# Designing a minibinder for a Chloroflexota MPN domain protein

The target is an MPN domain-containing protein from a Chloroflexota bacterium.

Target sequence: MKIRRSAMETIEAHGAEGYPDEICGIMLGTQAEHVVTEVHRARNIIVERSRDRYEIDPRDHIRIQREADSKGLDILGYYHSHPDHPAQASRFDTERAWAGYVYVIVSIAEGKPVDANAFVAEEDGGPFRSEPLEVS

Starting minibinder: NKEKDKKEAKAFEKLYEKTKKAVDKKAKELSKDELRKFIKKLIKKINKLIDKTKFTKSLSVLVEIRVFLKQNLNKLQ

The structures here are computed rather than measured, so every effect on binding is a prediction.

## Binder helices 2 and 3 against the target helix

Step 1 is p.Asp51His, in the binder's second helix, where Asp51 forms a salt bridge with target Arg66. The variant is a far poorer predicted binder than its parent, the starting design, and cannot be placed reliably on the target. Histidine is mostly neutral, so losing the charge pair is a likely cause.

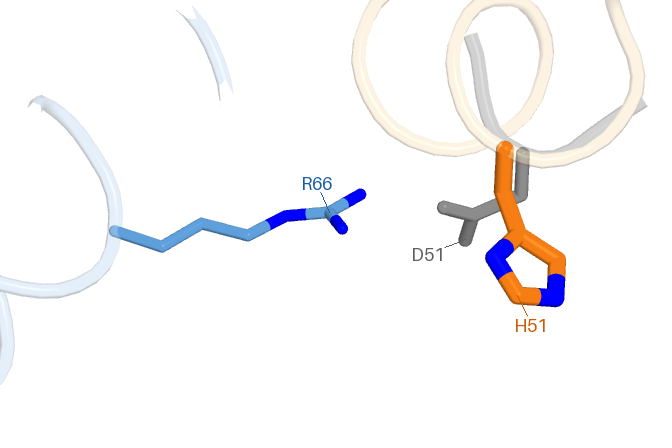
The change p.Asp51His is overlaid on the parent's pose near target Arg66, with the old side chain gray, the new one orange and target residues blue. Here and below, any dashes link polar atoms that lie close in one sampled model; a bond that most other predictions lack is treated as absent in the text.

Step 2 makes two changes in helix 3, p.Leu59Trp/p.Val63Phe. Binder Leu59 rests against target Pro58 and Arg59, and binder Val63 against target Pro58, His61 and Ile62. Together they are expected to reduce affinity sharply, and no dependable bound arrangement emerges. Aromatic rings may be too bulky for this surface, though either change could be responsible.

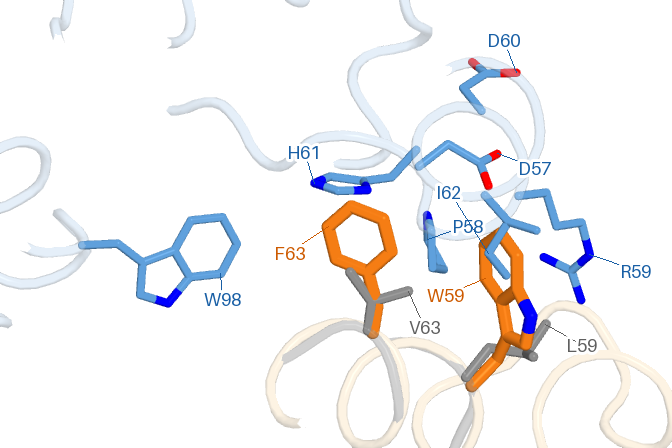
The pair p.Leu59Trp/p.Val63Phe is overlaid on the parent's pose, with target residues including Pro58, Arg59, His61 and Ile62.

Step 3, p.Arg66Asp, reverses a charge on helix 3. The binder's own Arg66 lies against target Gln65, hydrogen-bonds to it and forms a salt bridge with target Asp69. The change is predicted to strengthen binding, and this design becomes the parent.

The new Asp66 only grazes Gln65, but binder Lys70 takes over the salt bridge with Asp69, and binder Asn47 gains a hydrogen bond to target Arg66. Removing the long arginine may let the helices settle more favorably. A residue with many contacts is not necessarily the best one for its position.

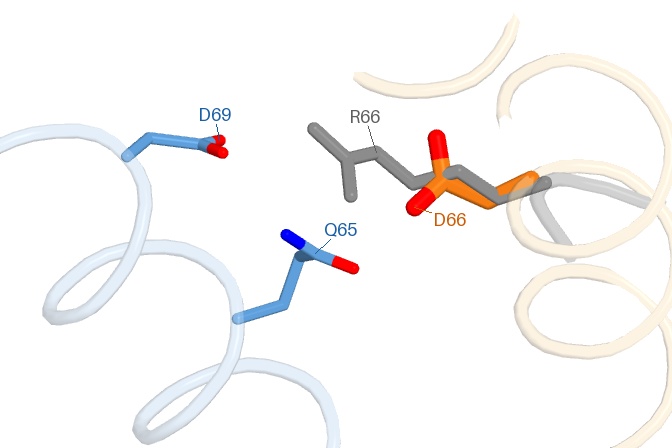
The change p.Arg66Asp is shown with target Gln65 and Asp69.

Step 4, p.Asp51Ala, removes the carboxylate that pairs with target Arg66. This is expected to reduce affinity. Ala51 makes no lasting contact, and although binder Leu59 now reaches target Ile62, the bonds from binder Asn47 and Lys70 both disappear. The Asp51 salt bridge probably helps hold these other groups in position.

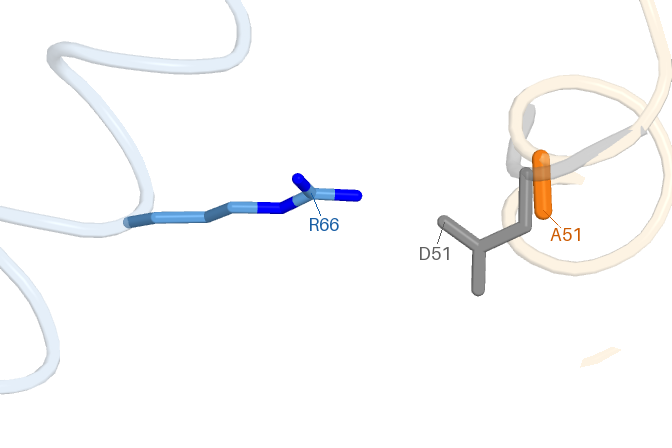
The change p.Asp51Ala is shown with target Arg66.

## Along helix 3 and across to helix 2

Step 5 is p.Gln71Ile. Binder Gln71 hydrogen-bonds to the backbone of target Ala99 and leans on target Tyr101. Predicted affinity is essentially unchanged, and the parent stays. Isoleucine cannot make that hydrogen bond, but it touches both Trp98 and Tyr101 of the target, so nonpolar contact may make up for the loss.

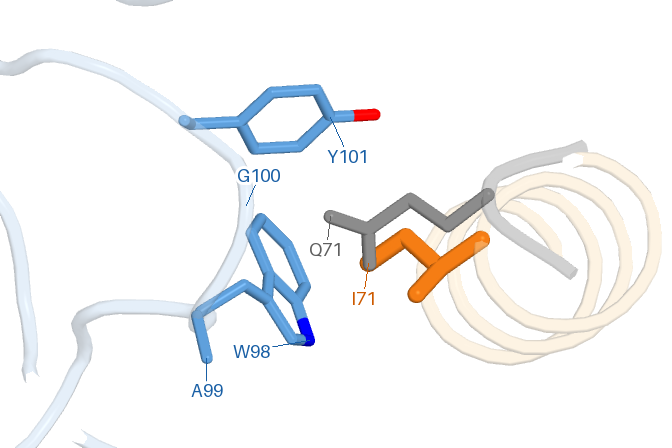
The change p.Gln71Ile is shown with target Trp98, Ala99, Gly100 and Tyr101.

Step 6, p.Leu59Val, shortens the binder side chain that meets target Pro58 and Arg59. The result is a much poorer predicted binder. Valine still touches both residues, but binder Thr56 loses its hydrogen bond to target Arg59. Being shorter, branched near the backbone and less suited to a helix, valine may seat this end of helix 3 badly.

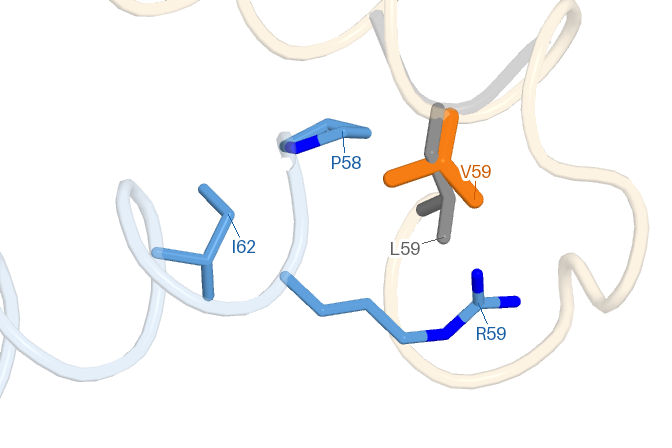
The change p.Leu59Val is shown with target Pro58, Arg59 and Ile62.

Step 7 combines p.Asp51Tyr/p.Lys70Asp. Binder Asp51 pairs with target Arg66, while binder Lys70 lies along target Gln65 and pairs with Asp69. The combination is predicted to weaken binding greatly, leaving the binder's placement uncertain. Neither salt bridge can survive, and Asp70 would face another negative charge, but the two effects cannot be separated.

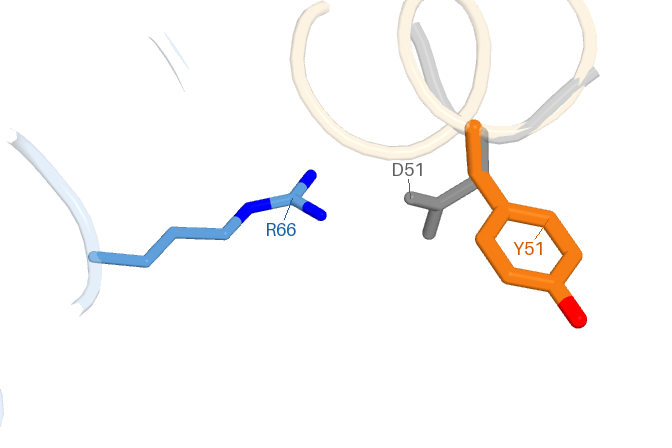
The change p.Asp51Tyr is overlaid on the parent's pose near target Arg66.

Step 8 is p.Asp51Ser/p.Glu64Gly, replacing the partner of target Arg66 and a helix 3 glutamate that just brushes target Trp98. The pair is expected to reduce affinity. Ser51 holds no stable contact, Gly64 remains marginal to Trp98, and the bonds from binder Asn47 and Lys70 are lost. The resemblance to p.Asp51Ala points toward position 51, although glycine could also loosen the helix.

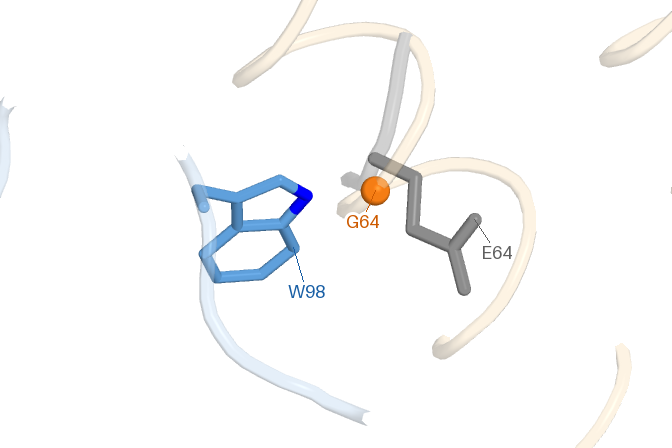
The change p.Glu64Gly is shown with target Trp98.

In step 9, p.Leu59Gly strips away the side chain that covers target Pro58 and Arg59. Binding is predicted to weaken severely, and the model finds no trustworthy complex. Glycine offers almost no nonpolar surface and makes a helix more flexible. Alongside the valine result, this suggests that the site depends on leucine's size and shape.

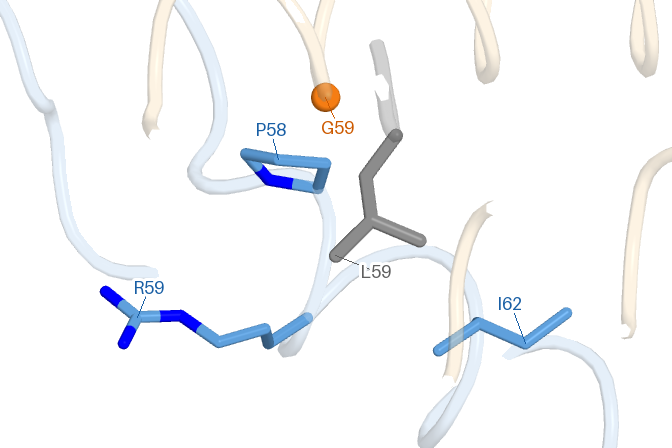
The change p.Leu59Gly is shown with target Pro58, Arg59 and Ile62.

Step 10, p.Val63Pro, alters the binder residue nestled among target Pro58, His61 and Ile62. This variant is a far poorer predicted binder, with no well-defined position on the target. Proline lacks the backbone NH needed within a helix and probably distorts helix 3, so the result may say more about the fold than about valine's contacts.

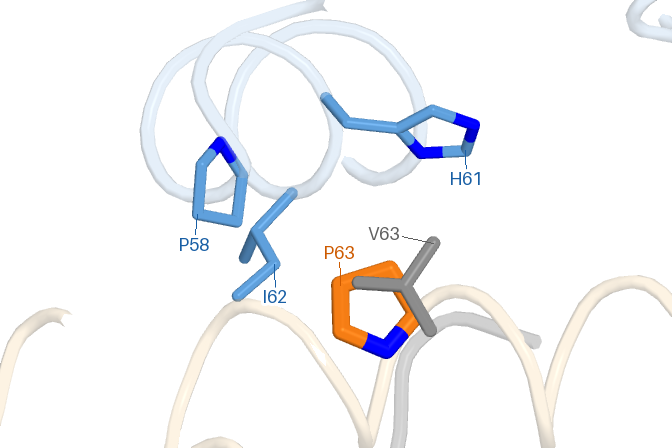
The change p.Val63Pro is shown with target Pro58, His61 and Ile62.

Step 11, p.Asp51Glu, lengthens the acidic partner of target Arg66 by one methylene. It is expected to reduce affinity. Glu51 fails to sustain the salt bridge, and, as with alanine, binder Leu59 gains contact with target Ile62 while Asn47 and Lys70 lose their bonds. Charge alone is apparently insufficient, and the carboxylate seems to need aspartate's exact reach.

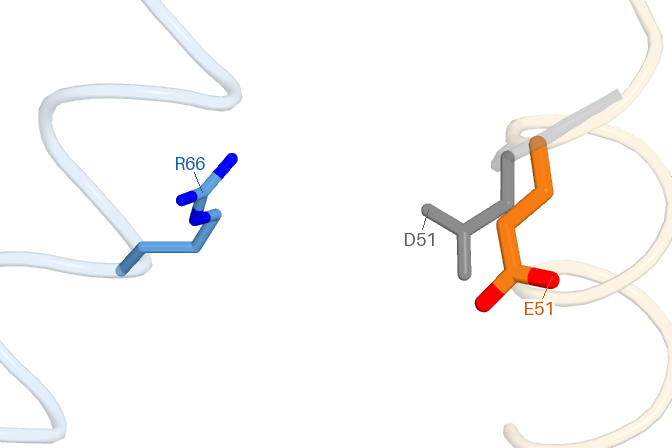
The change p.Asp51Glu is shown with target Arg66.

Step 12 is p.Ile50Gln, at a helix 2 position that sits against target Ile62. The variant is a better predicted binder and becomes the parent, carrying Asp66 with it.

Gln50 keeps the contact with Ile62. Binder Asn47 now bonds to target Arg66 through its backbone in place of the earlier hydrogen bond, and binder Gln71 gains a hydrogen bond to target Asp124. Glutamine may suit this border between nonpolar and charged surface, since its methylenes can cover Ile62 while its amide tolerates water and the nearby arginine.

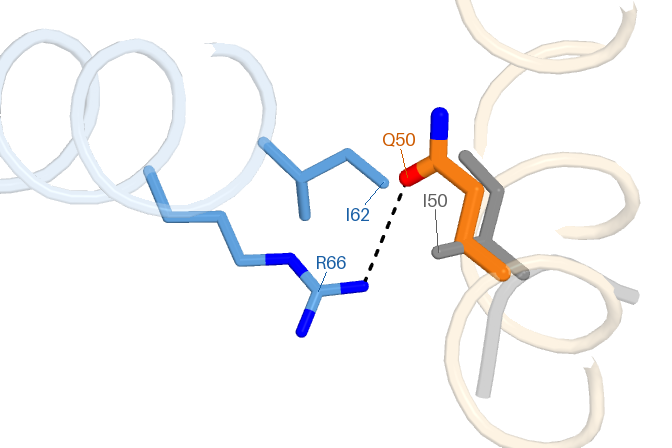
The change p.Ile50Gln is shown with target Ile62 and Arg66.

## The binder loop and the start of helix 3

Step 13, p.Phe55Tyr, adds a hydroxyl to a binder loop residue that only skims target Arg59. Predicted binding is about the same, and the change is not kept. Tyr55 is just as peripheral, and its hydroxyl seems to find no partner on the target.

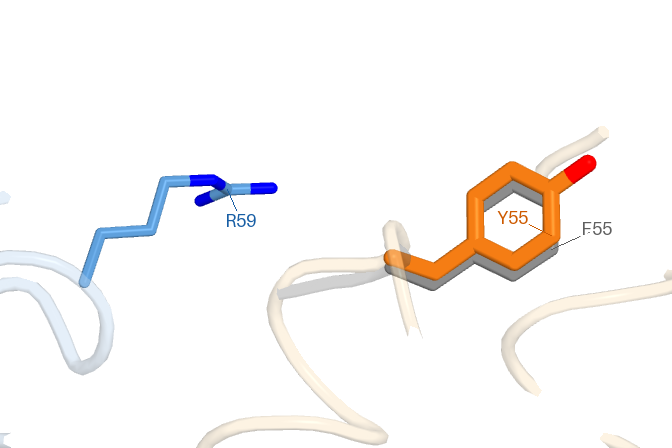
The change p.Phe55Tyr is shown with target Arg59.

Step 14 is p.Ser60Lys, where binder Ser60 touches target Pro58. Affinity is expected to stay much as it was, so the parent stands. Lys60 reaches target Glu55 and forms a salt bridge, but it also approaches the positively charged target Arg96. The contact with Pro58 goes, as does that between binder Gln71 and target Tyr101. These gains and losses plausibly cancel.

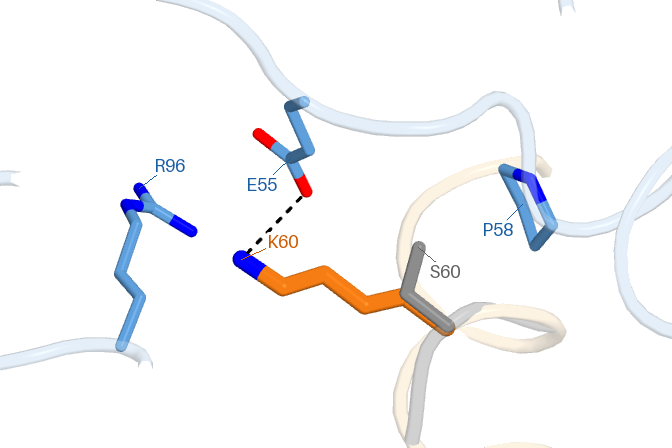
The change p.Ser60Lys is shown with target Glu55, Pro58 and Arg96.

Step 15 is p.Glu13Lys/p.Ser60Lys, which again replaces the serine beside target Pro58 and adds a change in helix 1, where Glu13 has no regular contact with the target. The design is a comparable predicted binder and is set aside. Lys60 again sits between attraction to Glu55 and repulsion from Arg96. Lys13 stays clear of the target and appears to add little.

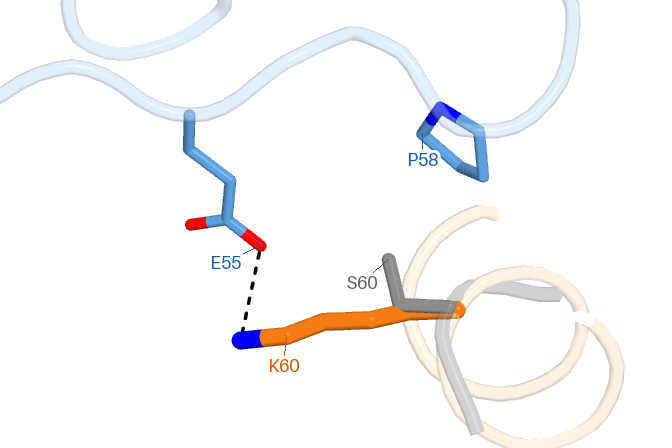
The change p.Ser60Lys is shown with target Glu55 and Pro58.

Step 16, p.Lys54Val, concerns a loop residue whose backbone bonded to target Arg59 in the starting design but which hardly meets it in the present parent. No clear shift in affinity is predicted, and lysine stays. Val54 makes the same glancing contact, suggesting that this side chain contributes little.

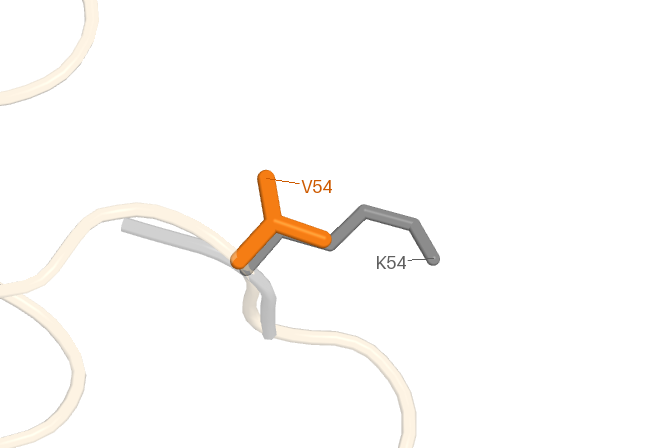
The change p.Lys54Val is shown, with no target residue close enough to be drawn.

Step 17, p.Lys54Glu, reverses the charge of that same residue at the fringe of target Arg59. Predicted binding again holds level, and the parent is retained. Glu54 hydrogen-bonds to Arg59 through its backbone but forms no salt bridge. Positive, negative and nonpolar residues fare alike here, probably because the side chain points away from the target.

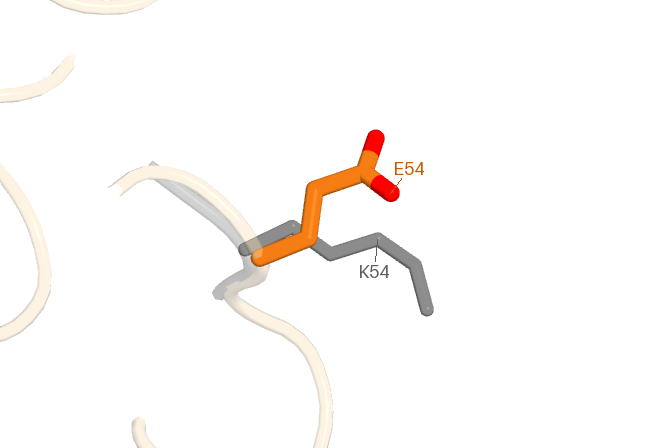
The change p.Lys54Glu is shown, with no target residue near enough to appear.

## The C-terminal half of helix 3

Step 18 is p.Asn74Glu, where binder Asn74 lightly touches Gln31 in a target loop. The change is predicted to weaken binding. Glu74 makes fuller contact with Gln31, but the backbone bond from binder Asn47 to target Arg66 is lost, along with the bond from binder Gln71 to target Asp124. The longer, charged side chain may nudge the binder out of position, trading hydrogen bonds for a less useful contact.

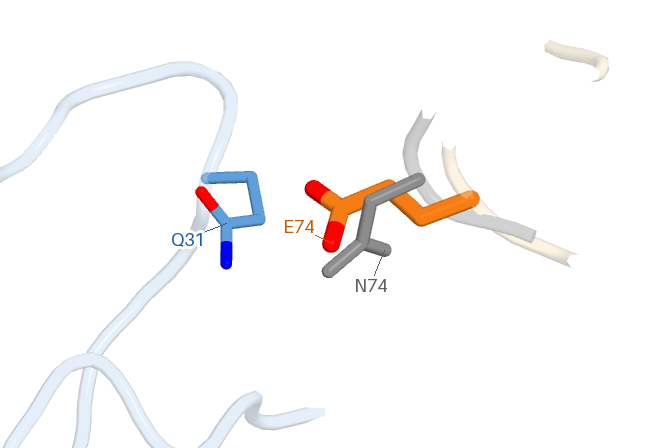
The change p.Asn74Glu is shown with target Gln31.

Step 19 joins p.Tyr16His/p.Lys70Tyr. Binder Tyr16, in helix 1, makes no persistent target contact, while Lys70 runs along target Gln65 and forms the salt bridge with Asp69. The pair is expected to enhance affinity, and both changes are kept.

Tyr70 lies against Gln65 and Asp69 and hydrogen-bonds to the latter. Binder Glu64 now both contacts and hydrogen-bonds to target Trp98, while His16 remains off the interface. A ring that covers more surface while retaining a polar bond is a plausible explanation, but neither change is tested alone, and His16 could act through the binder's fold.

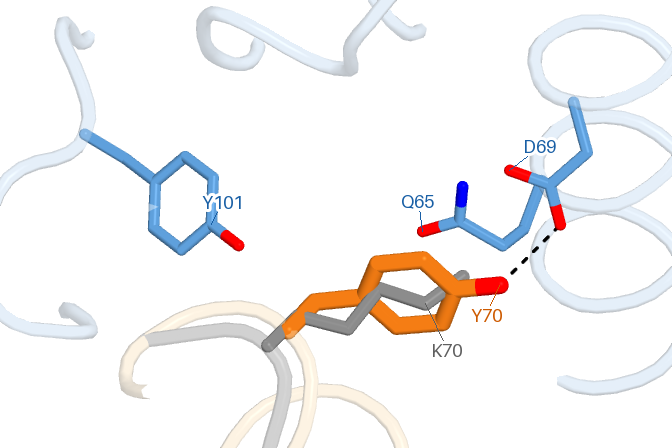
The change p.Lys70Tyr is shown with target Gln65, Asp69 and Tyr101.

## The assembled interface

The best design overall comes from step 19 and carries p.Tyr16His/p.Ile50Gln/p.Arg66Asp/p.Lys70Tyr. It is a much better predicted binder than the starting design, and its interface is modeled with confidence.

Final minibinder: NKEKDKKEAKAFEKLHEKTKKAVDKKAKELSKDELRKFIKKLIKKINKLQDKTKFTKSLSVLVEIDVFLYQNLNKLQ

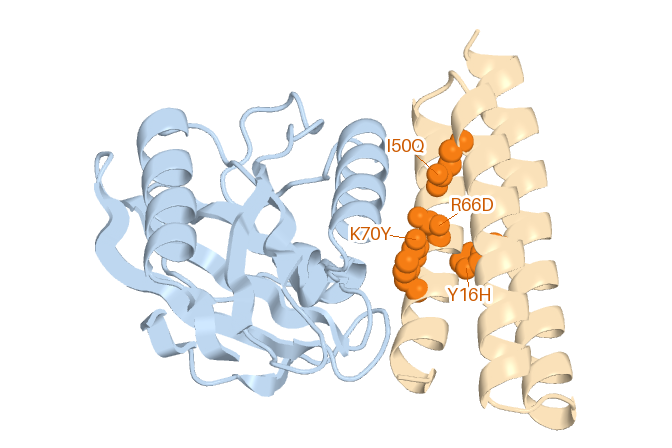
The whole final complex is shown with the target pale blue, the binder pale orange and the side chains that differ from the start as orange spheres.

## What this target wants from a binder

The predictions favor a close aliphatic fit to the target helix around Pro58, Arg59, His61 and Ile62. Binder Leu59 and Val63 provide it, with Thr56 hydrogen-bonding to target Arg59. At target Arg66 they favor aspartate specifically at binder position 51, supported in the final model by hydrogen bonds from Gln50 and the Asn47 backbone.

Facing target Gln65 and Asp69, the preferred design has aspartate rather than arginine at binder position 66 and a hydrogen-bond donor at 70. That donor is tyrosine, tested only together with His16. Binder Glu64, Val67 and Gln71 cover the target's Trp98 and Tyr101 patch, with Gln71 also bonding to Ala99 and Asp124, although isoleucine at 71 is predicted to do about as well. Binder positions 54, 55 and 60 tolerate the replacements tried.

The predictions argue against replacing binder Asp51, even with glutamate, and against shrinking Leu59, putting proline at 63, installing aromatic rings at both 59 and 63, or placing glutamate at 74. They favor judging each change across the whole interface, since a new local contact can come at the cost of others elsewhere.